Engineer: A phenylalanine sits in a loop at this site on the molybdopterin synthase sulfur carrier subunit from Planctomycetota. What surrounds it?

Target: MQHLSDADRRRGRQTHLAPRPVPRAGLRPHARTGRPPQETHSRSGIIMIFHVRLFARARDLGGADHAALDLPNGATVADMRRRLVALHPQLADLAGKCAVAVDAEFADDNRVLTEGAEIALLPPVSGG

Starting minibinder: MSEEEIKEKIKEILYKYKDEFGLSEEDIEEYAEIVFEFYEEIMGKGLDDEEKLEKAIKKLLEKWAKWLKQ

Folding the sequences together gives this model.
Amino acid sequence: MQHLSDADRRRGRQTHLAPRPVPRAGLRPHARTGRPPQETHSRSGIIMIFHVRLFARARDLGGADHAALDLPNGATVADMRRRLVALHPQLADLAGKCAVAVDAEFADDNRVLTEGAEIALLPPVSGG
Amino acid sequence: MSEEEIKEKIKEILYKYKDEFGLSEEDIEEYAEIVFEFYEEIMGKGLDDEEKLEKAIKKLLEKWAKWLKQ
């Protein structure tokens, strides 16, 4: 009976647990209810595709010399490594060991990726 | 500057750091190929700036060495 009664009766706004299925009845873009398409453009085009050039062992394990990654604009190199491993689990052991270049300069994991960035993943030799 | 000259420059730089990073002869050959491909495909004409190339290689080895020691 500890503190349960407190949350029950007040404005226990922990109700954010309930999902809000807001159906996009806006299948009709014509509905124009004060939303110009440009404003919703950020919504419809929020996925940024980054192409990561895979070198040496990363290319072998990835099965291609590039990987396409969906990341939000503003993602970091660290986010890129996580997404790469999520999409290519065979790179899990290697991806963290690779040096990363962004626009031809080696970058730390906190470097922010912008649209159009050229990304390269360069593994050390000791793993392969 | 020819491709062979650039590759040899990369190897010379790698040899400079060989003992510091514990590189074998085989490591140097493989790393030189990786660095050369990277510069050819991504950086392009930056390879004729030797100071920039050496700084880039040293940063590369520093990032790799963290994992080599583990």

Analyst: That is the target's Phe106, part of a nonpolar patch with Phe55, Leu122 and several alanines, bordered by charged residues and a Pro123–Pro124–Val125 loop. The binder covers it with its second and third helices. All structures and binding effects here are computed, with no experimental measurement behind them.

Engineer: The first step is L60A, in the binder's third helix. What happens?

Analyst: The design is more likely to bind, by the model, so L60A stays. Leu60 touches the target's Ala99, Phe106 and Leu122, while alanine keeps only Phe106. However, the binder's Phe38 now reaches target Ala104, and its Glu41 lies against target Arg53. The smaller residue may let the helices settle better.

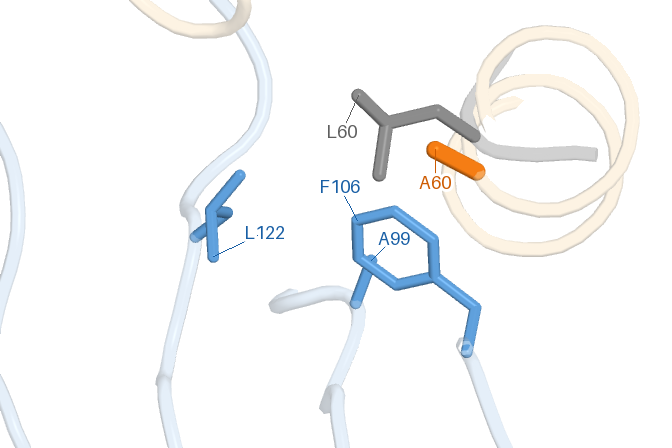
L60A with target Ala99, Phe106 and Leu122; close-ups show the old side chain gray, the new one orange and target residues blue. Only one of the repeated predictions is pictured each time, with dashes for its possible hydrogen bonds; only those that persist from model to model count as bonds in the text.

Engineer: What about I42W, in the second helix, with A60L?

Analyst: The predicted chance of binding is about the same, and neither is kept. Trp42 trades target Phe55 for a stretch including Asp103 and Ile119, and Leu60 regains target Leu122. The binder shifts, and its Asp27 and Tyr31 lose target Val125, so gains and losses may cancel.

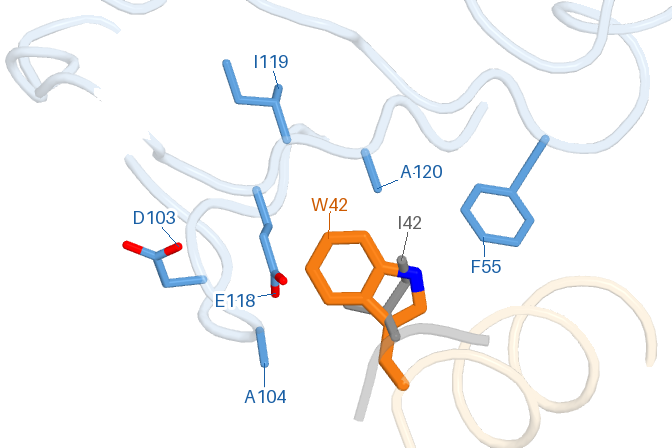
I42W with target Phe55, Asp103, Ala104, Glu118, Ile119 and Ala120.

Engineer: And E37L with E41S, both in the second helix?

Analyst: The model makes that far less likely to bind. In the best design so far, both glutamates touch target Phe55, with Glu37 forming a salt bridge to target Arg59 and Glu41 to target Arg53. The variant cannot be placed reliably, plausibly because neither replacement can pair with an arginine.

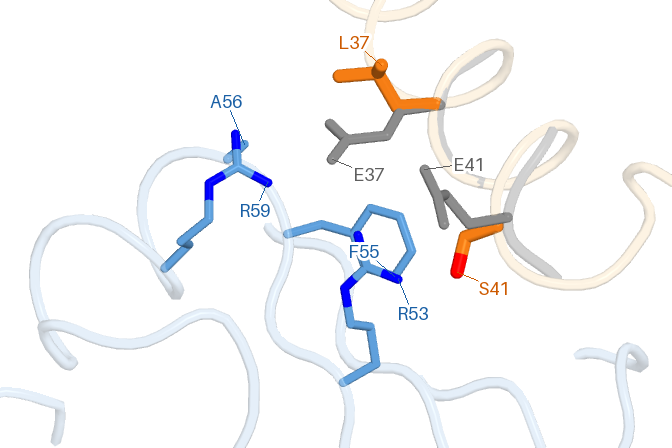
E37L and E41S, laid onto the earlier pose, with target Arg53, Phe55, Ala56 and Arg59.

Engineer: What do K59R and K63L do in the third helix?

Analyst: They make the design far more likely to bind, by the model, and both carry forward. Leu63 keeps lysine's contact with target Ala99 and adds Phe106. The binder's Arg59 stays against Phe106, though here without lysine's salt bridge to target Asp108. Better nonpolar cover of the ring is a reasonable explanation, but the credit belongs to the pair.

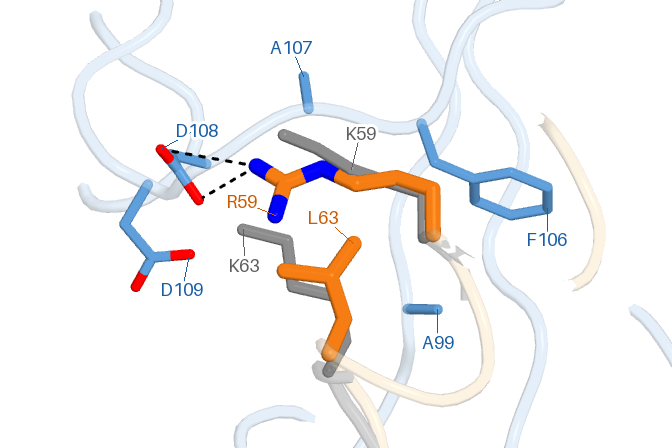
K63L and K59R with target Ala99, Phe106, Ala107, Asp108 and Asp109.

Engineer: How does F38V fare, midway along the second helix?

Analyst: Binding becomes far less likely in the prediction. Phe38 spans the target's Phe55, Ala101, Ala104, Phe106, Ala120 and Leu122, whereas valine reaches only Phe55 and Leu122. The binder's Met43 picks up Ala104 and Phe106, but apparently cannot replace a large ring over those small alanines.

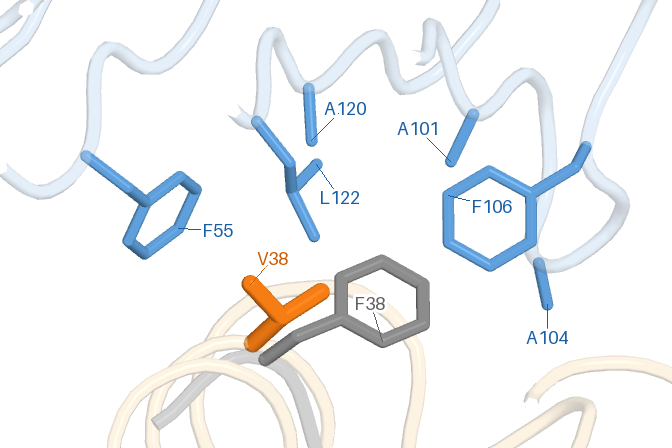
F38V with target Phe55, Ala101, Ala104, Phe106, Ala120 and Leu122.

Engineer: What follows from A60E?

Analyst: By the model it is far less likely to bind, and no dependable bound arrangement emerges. Ala60 rests against target Phe106, so glutamate would probably force a larger, charged group into nonpolar surroundings.

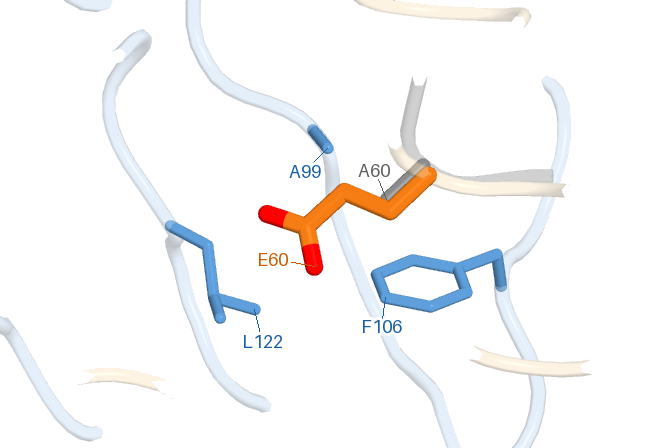
A60E with target Ala99, Phe106 and Leu122.

Engineer: And I42T together with A60G?

Analyst: That pair is predicted to be less likely to bind. Ile42 meets the target's Phe55, Ala104, Glu118 and Ala120, but threonine only grazes Ala104. Gly60 hardly reaches target Phe106. Both remove nonpolar surface, and glycine can also destabilize a helix, so either could contribute.

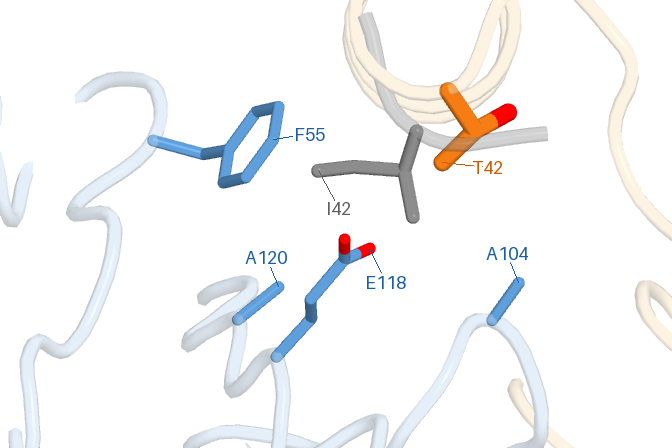
I42T with target Phe55, Ala104, Glu118 and Ala120.

Engineer: This step combines Y31F, in the second helix, with W67F, in the third.

Analyst: The result is far less likely to bind, according to the model. Phe31 still meets target Pro124 and Val125, but loses tyrosine's hydrogen bond to the Val125 backbone. Phe67 keeps tryptophan's contacts with target Gly96 and Lys97 and adds Arg81. The missing hydroxyl is a suspect, though it isn't tested alone.

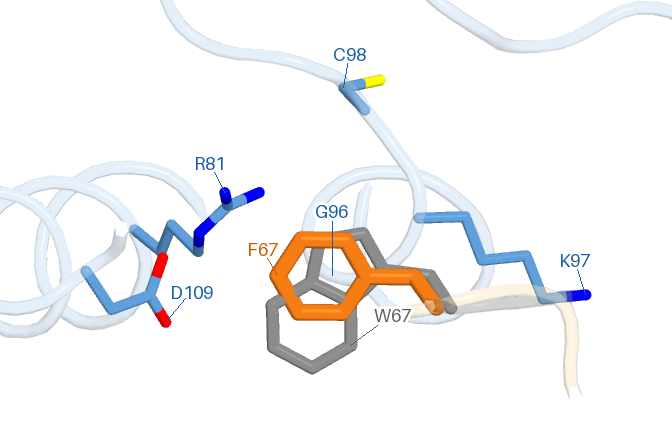
W67F with target Arg81, Gly96, Lys97, Cys98 and Asp109.

Engineer: What about E37I with E41R?

Analyst: Predicted binding is far less likely. Ile37 still touches target Phe55 but has no salt bridge to target Arg59, and Arg41 puts a positive charge beside target Arg53. Together with the earlier leucine and serine pair, this suggests that this edge of the site favors acidic partners.

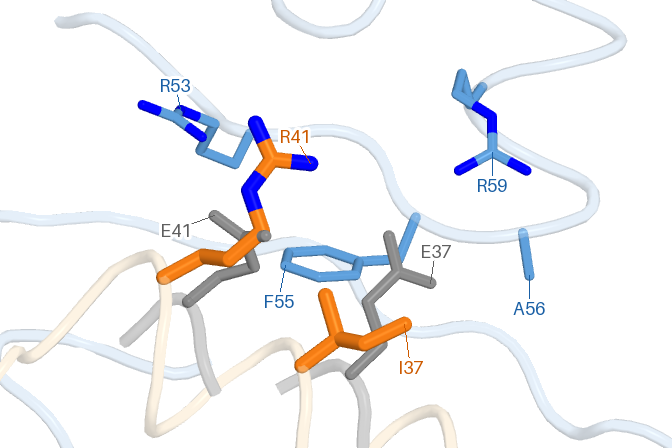
E41R and E37I with target Arg53, Phe55, Ala56 and Arg59.

Engineer: And A56G with L63D, in the third helix?

Analyst: That design is far less likely to bind, by the model. The binder's Ala56 and Leu63 both cover target Phe106; glycine scarcely touches it and aspartate leaves it. Asp63 keeps target Ala99 and forms a salt bridge with target Arg81, but the binder's Glu37 loses its own bridge. The new charge pair seems a poor exchange for the nonpolar cover.

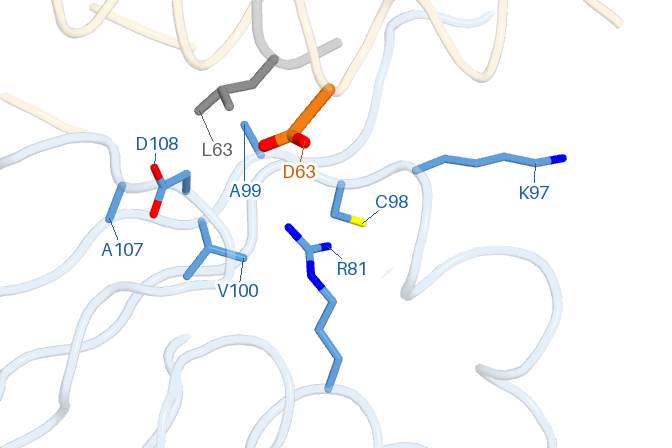
L63D with target Arg81, Lys97, Cys98, Ala99, Val100, Ala107 and Asp108.

Engineer: What does the model make of F38Y with R59K?

Analyst: It finds the design less likely to bind. Tyr38 keeps most of phenylalanine's partners but loses target Ala104. Lys59 stays on target Phe106 and bridges to target Asp108. A hydroxyl may be unwelcome in the nonpolar center, although the return to lysine could also matter.

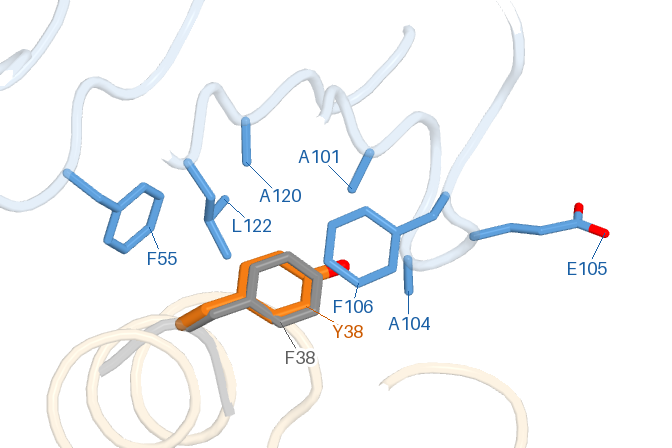
F38Y, with the old binder laid onto the new pose, and target Phe55, Ala101, Ala104, Glu105, Phe106, Ala120 and Leu122.

Engineer: How about A56L and L63I?

Analyst: Together they leave it far less likely to bind, by the model. The contacts don't explain this: Leu56 still touches target Phe106, and Ile63 still touches target Ala99 and Phe106. Extra bulk at 56 or branching near the backbone at 63 might spoil the fit.

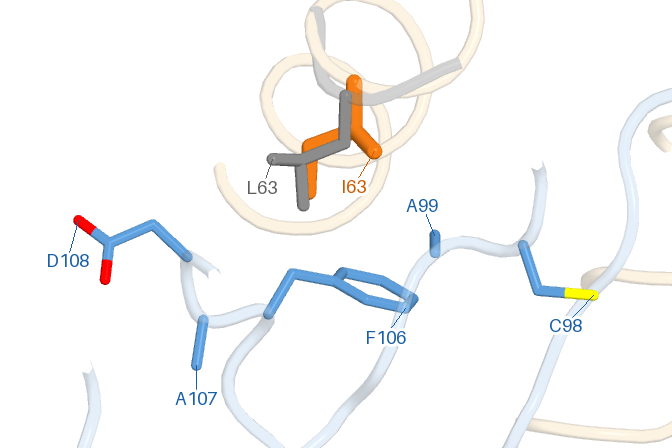
L63I with target Cys98, Ala99, Phe106, Ala107 and Asp108.

Engineer: And I34V, in the second helix?

Analyst: The model rates it less likely to bind. Ile34 touches the target's Ala56 and Leu122, and valine, a carbon shorter, keeps only Leu122. That extra reach appears useful.

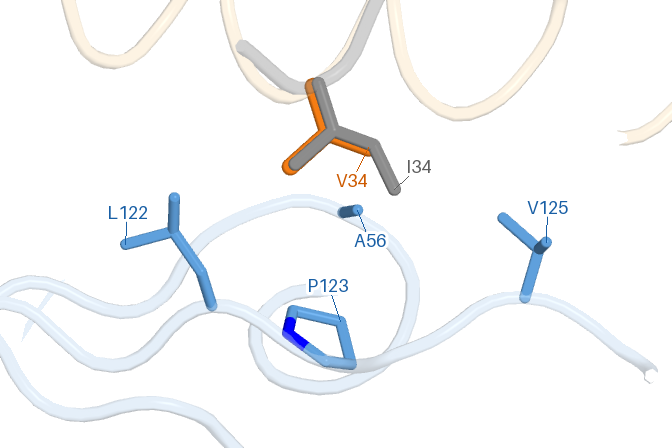
I34V with target Ala56, Leu122, Pro123 and Val125.

Engineer: What happens with E30M and Y31D, early in that helix?

Analyst: The predicted likelihood of binding falls a long way. Met30 touches target Val125, as glutamate does. Asp31 keeps Val125 but loses both the backbone hydrogen bond and target Pro124. The binder shifts, with its Asp27 leaving Val125 and its Phe38 leaving target Ala104. Losing the tyrosine is the likelier cause, by inference from those contacts.

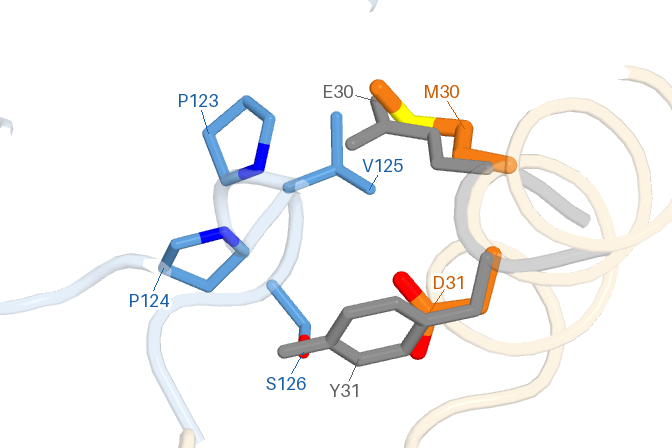
Y31D and E30M with target Pro123, Pro124, Val125 and Ser126.

Engineer: And L63R by itself?

Analyst: It is far less likely to bind, by the model. Arg63 keeps target Ala99, hydrogen-bonds to the backbone of target Gly96 and Cys98, and pairs with target Asp109. Yet it abandons Phe106 and sits near the target's positive Arg81. The added polar bonds apparently don't make up for that, and this substitution on its own shows that leucine matters here.

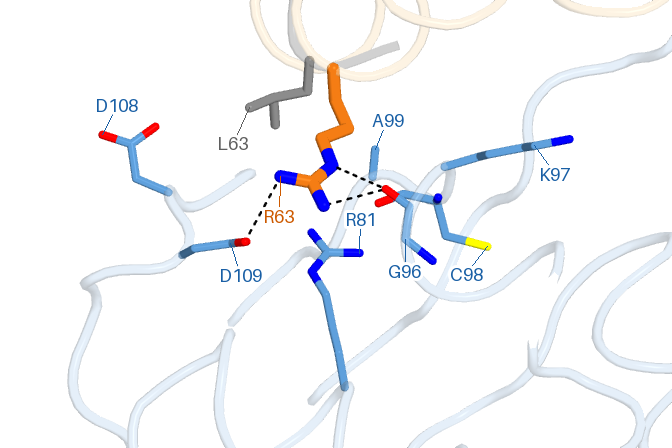
L63R with target Arg81, Gly96, Lys97, Cys98, Ala99, Asp108 and Asp109.

Engineer: What about K55R with W67N, both in the third helix?

Analyst: The model makes this far more likely to bind, and it becomes the best design so far. Neither residue at binder position 55 holds a lasting target contact. Asn67 gives up target Gly96, keeps Lys97 and hydrogen-bonds to the Cys98 backbone. The binder's Trp64 also gains target Cys98, and its Leu68 gains Lys97. A small polar residue may let the helix end sit closer, though K55R's share is unknown.

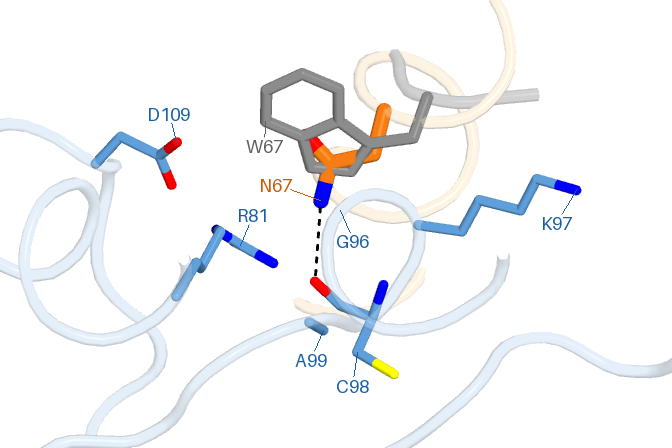
W67N with target Arg81, Gly96, Lys97, Cys98, Ala99 and Asp109.

Engineer: And E26R with I42M, in the second helix?

Analyst: That is about as likely to bind, by the model, so neither is adopted. Binder position 26 stays clear of the target either way. Met42 keeps target Phe55 and Glu118 and exchanges Ala104 for Ala120, seemingly an even trade between nonpolar side chains.

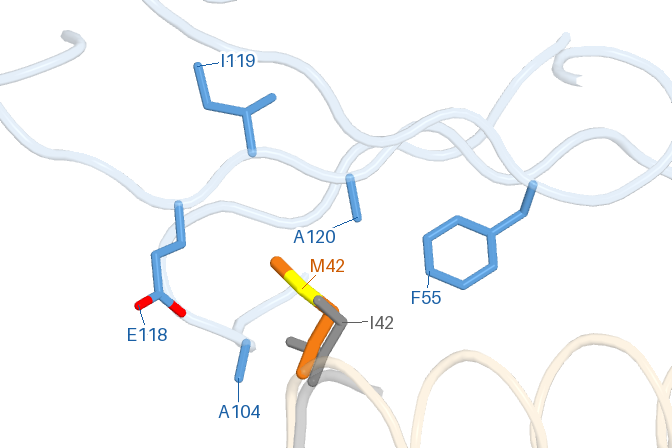
I42M with target Phe55, Ala104, Glu118, Ile119 and Ala120.

Engineer: What of D49T, in a binder loop, with E62Q, in the third helix?

Analyst: The predicted likelihood of binding is essentially unchanged, and the best design so far stands. Neither position engages the target consistently before or after, which fits that result.

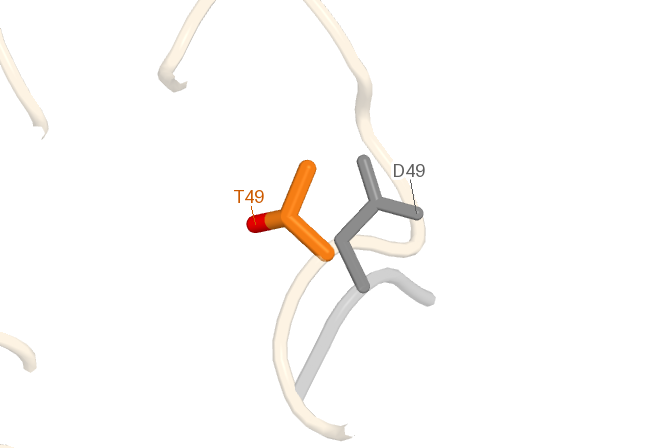
D49T, with the old binder laid onto the new pose and no target residue near enough to draw.

Engineer: And Y31S?

Analyst: It is less likely to bind, by the model. Serine only brushes target Val125, losing tyrosine's backbone hydrogen bond and its contact with Pro124. The binder's Ile42 also loses target Glu118, and its Trp64 loses contact with the target's Leu122 side chain. A hydroxyl seems insufficient without the ring's reach and surface.

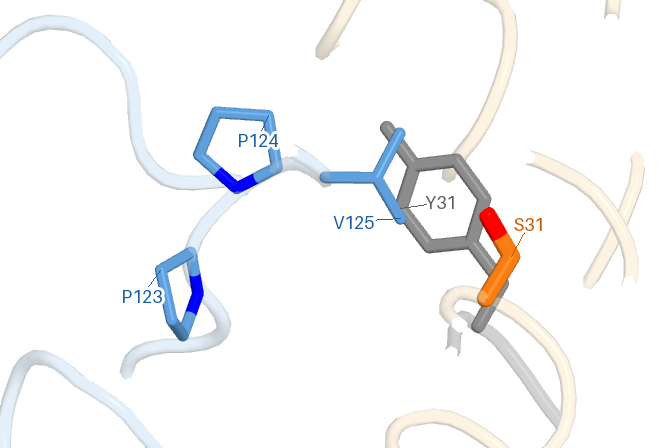
Y31S with target Pro123, Pro124 and Val125.

Engineer: Which design is best overall?

Analyst: The one carrying K55R, K59R, L60A, K63L and W67N. By the model it is far more likely to bind than the starting design, and its interface is predicted with confidence.

Final minibinder: MSEEEIKEKIKEILYKYKDEFGLSEEDIEEYAEIVFEFYEEIMGKGLDDEEKLERAIKRALELWAKNLKQ

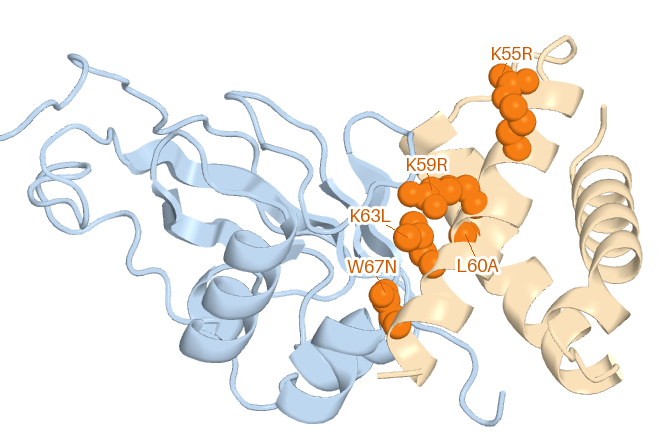
The final complex, with the target pale blue, the binder pale orange and side chains that differ from the start as orange spheres.

Engineer: So what does this target want from a binder?

Analyst: The predictions favor a closely fitted nonpolar center: binder Phe38 across the patch, Ile34 by target Leu122, and a sizable nonpolar residue at 42. Around target Phe106, they favor Leu63 and alanines at binder positions 56 and 60, alongside the binder's Arg59, which bridges to target Asp108 in the final design.

At the edges they favor binder Glu37 and Glu41 facing the target's arginines, and Tyr31 and Asn67 bonding to target backbone. Binder Trp64 does so too, at Leu122, but is never varied. The evidence for 37, 41, 56, 59 and 67 comes only from paired substitutions.

The predictions argue against shrinking binder positions 31, 34 or 38, putting charge at 60 or 63, and removing the acidic pair. Additional contacts alone are no guide: side chains that fit the nonpolar patch without crowding it fare best.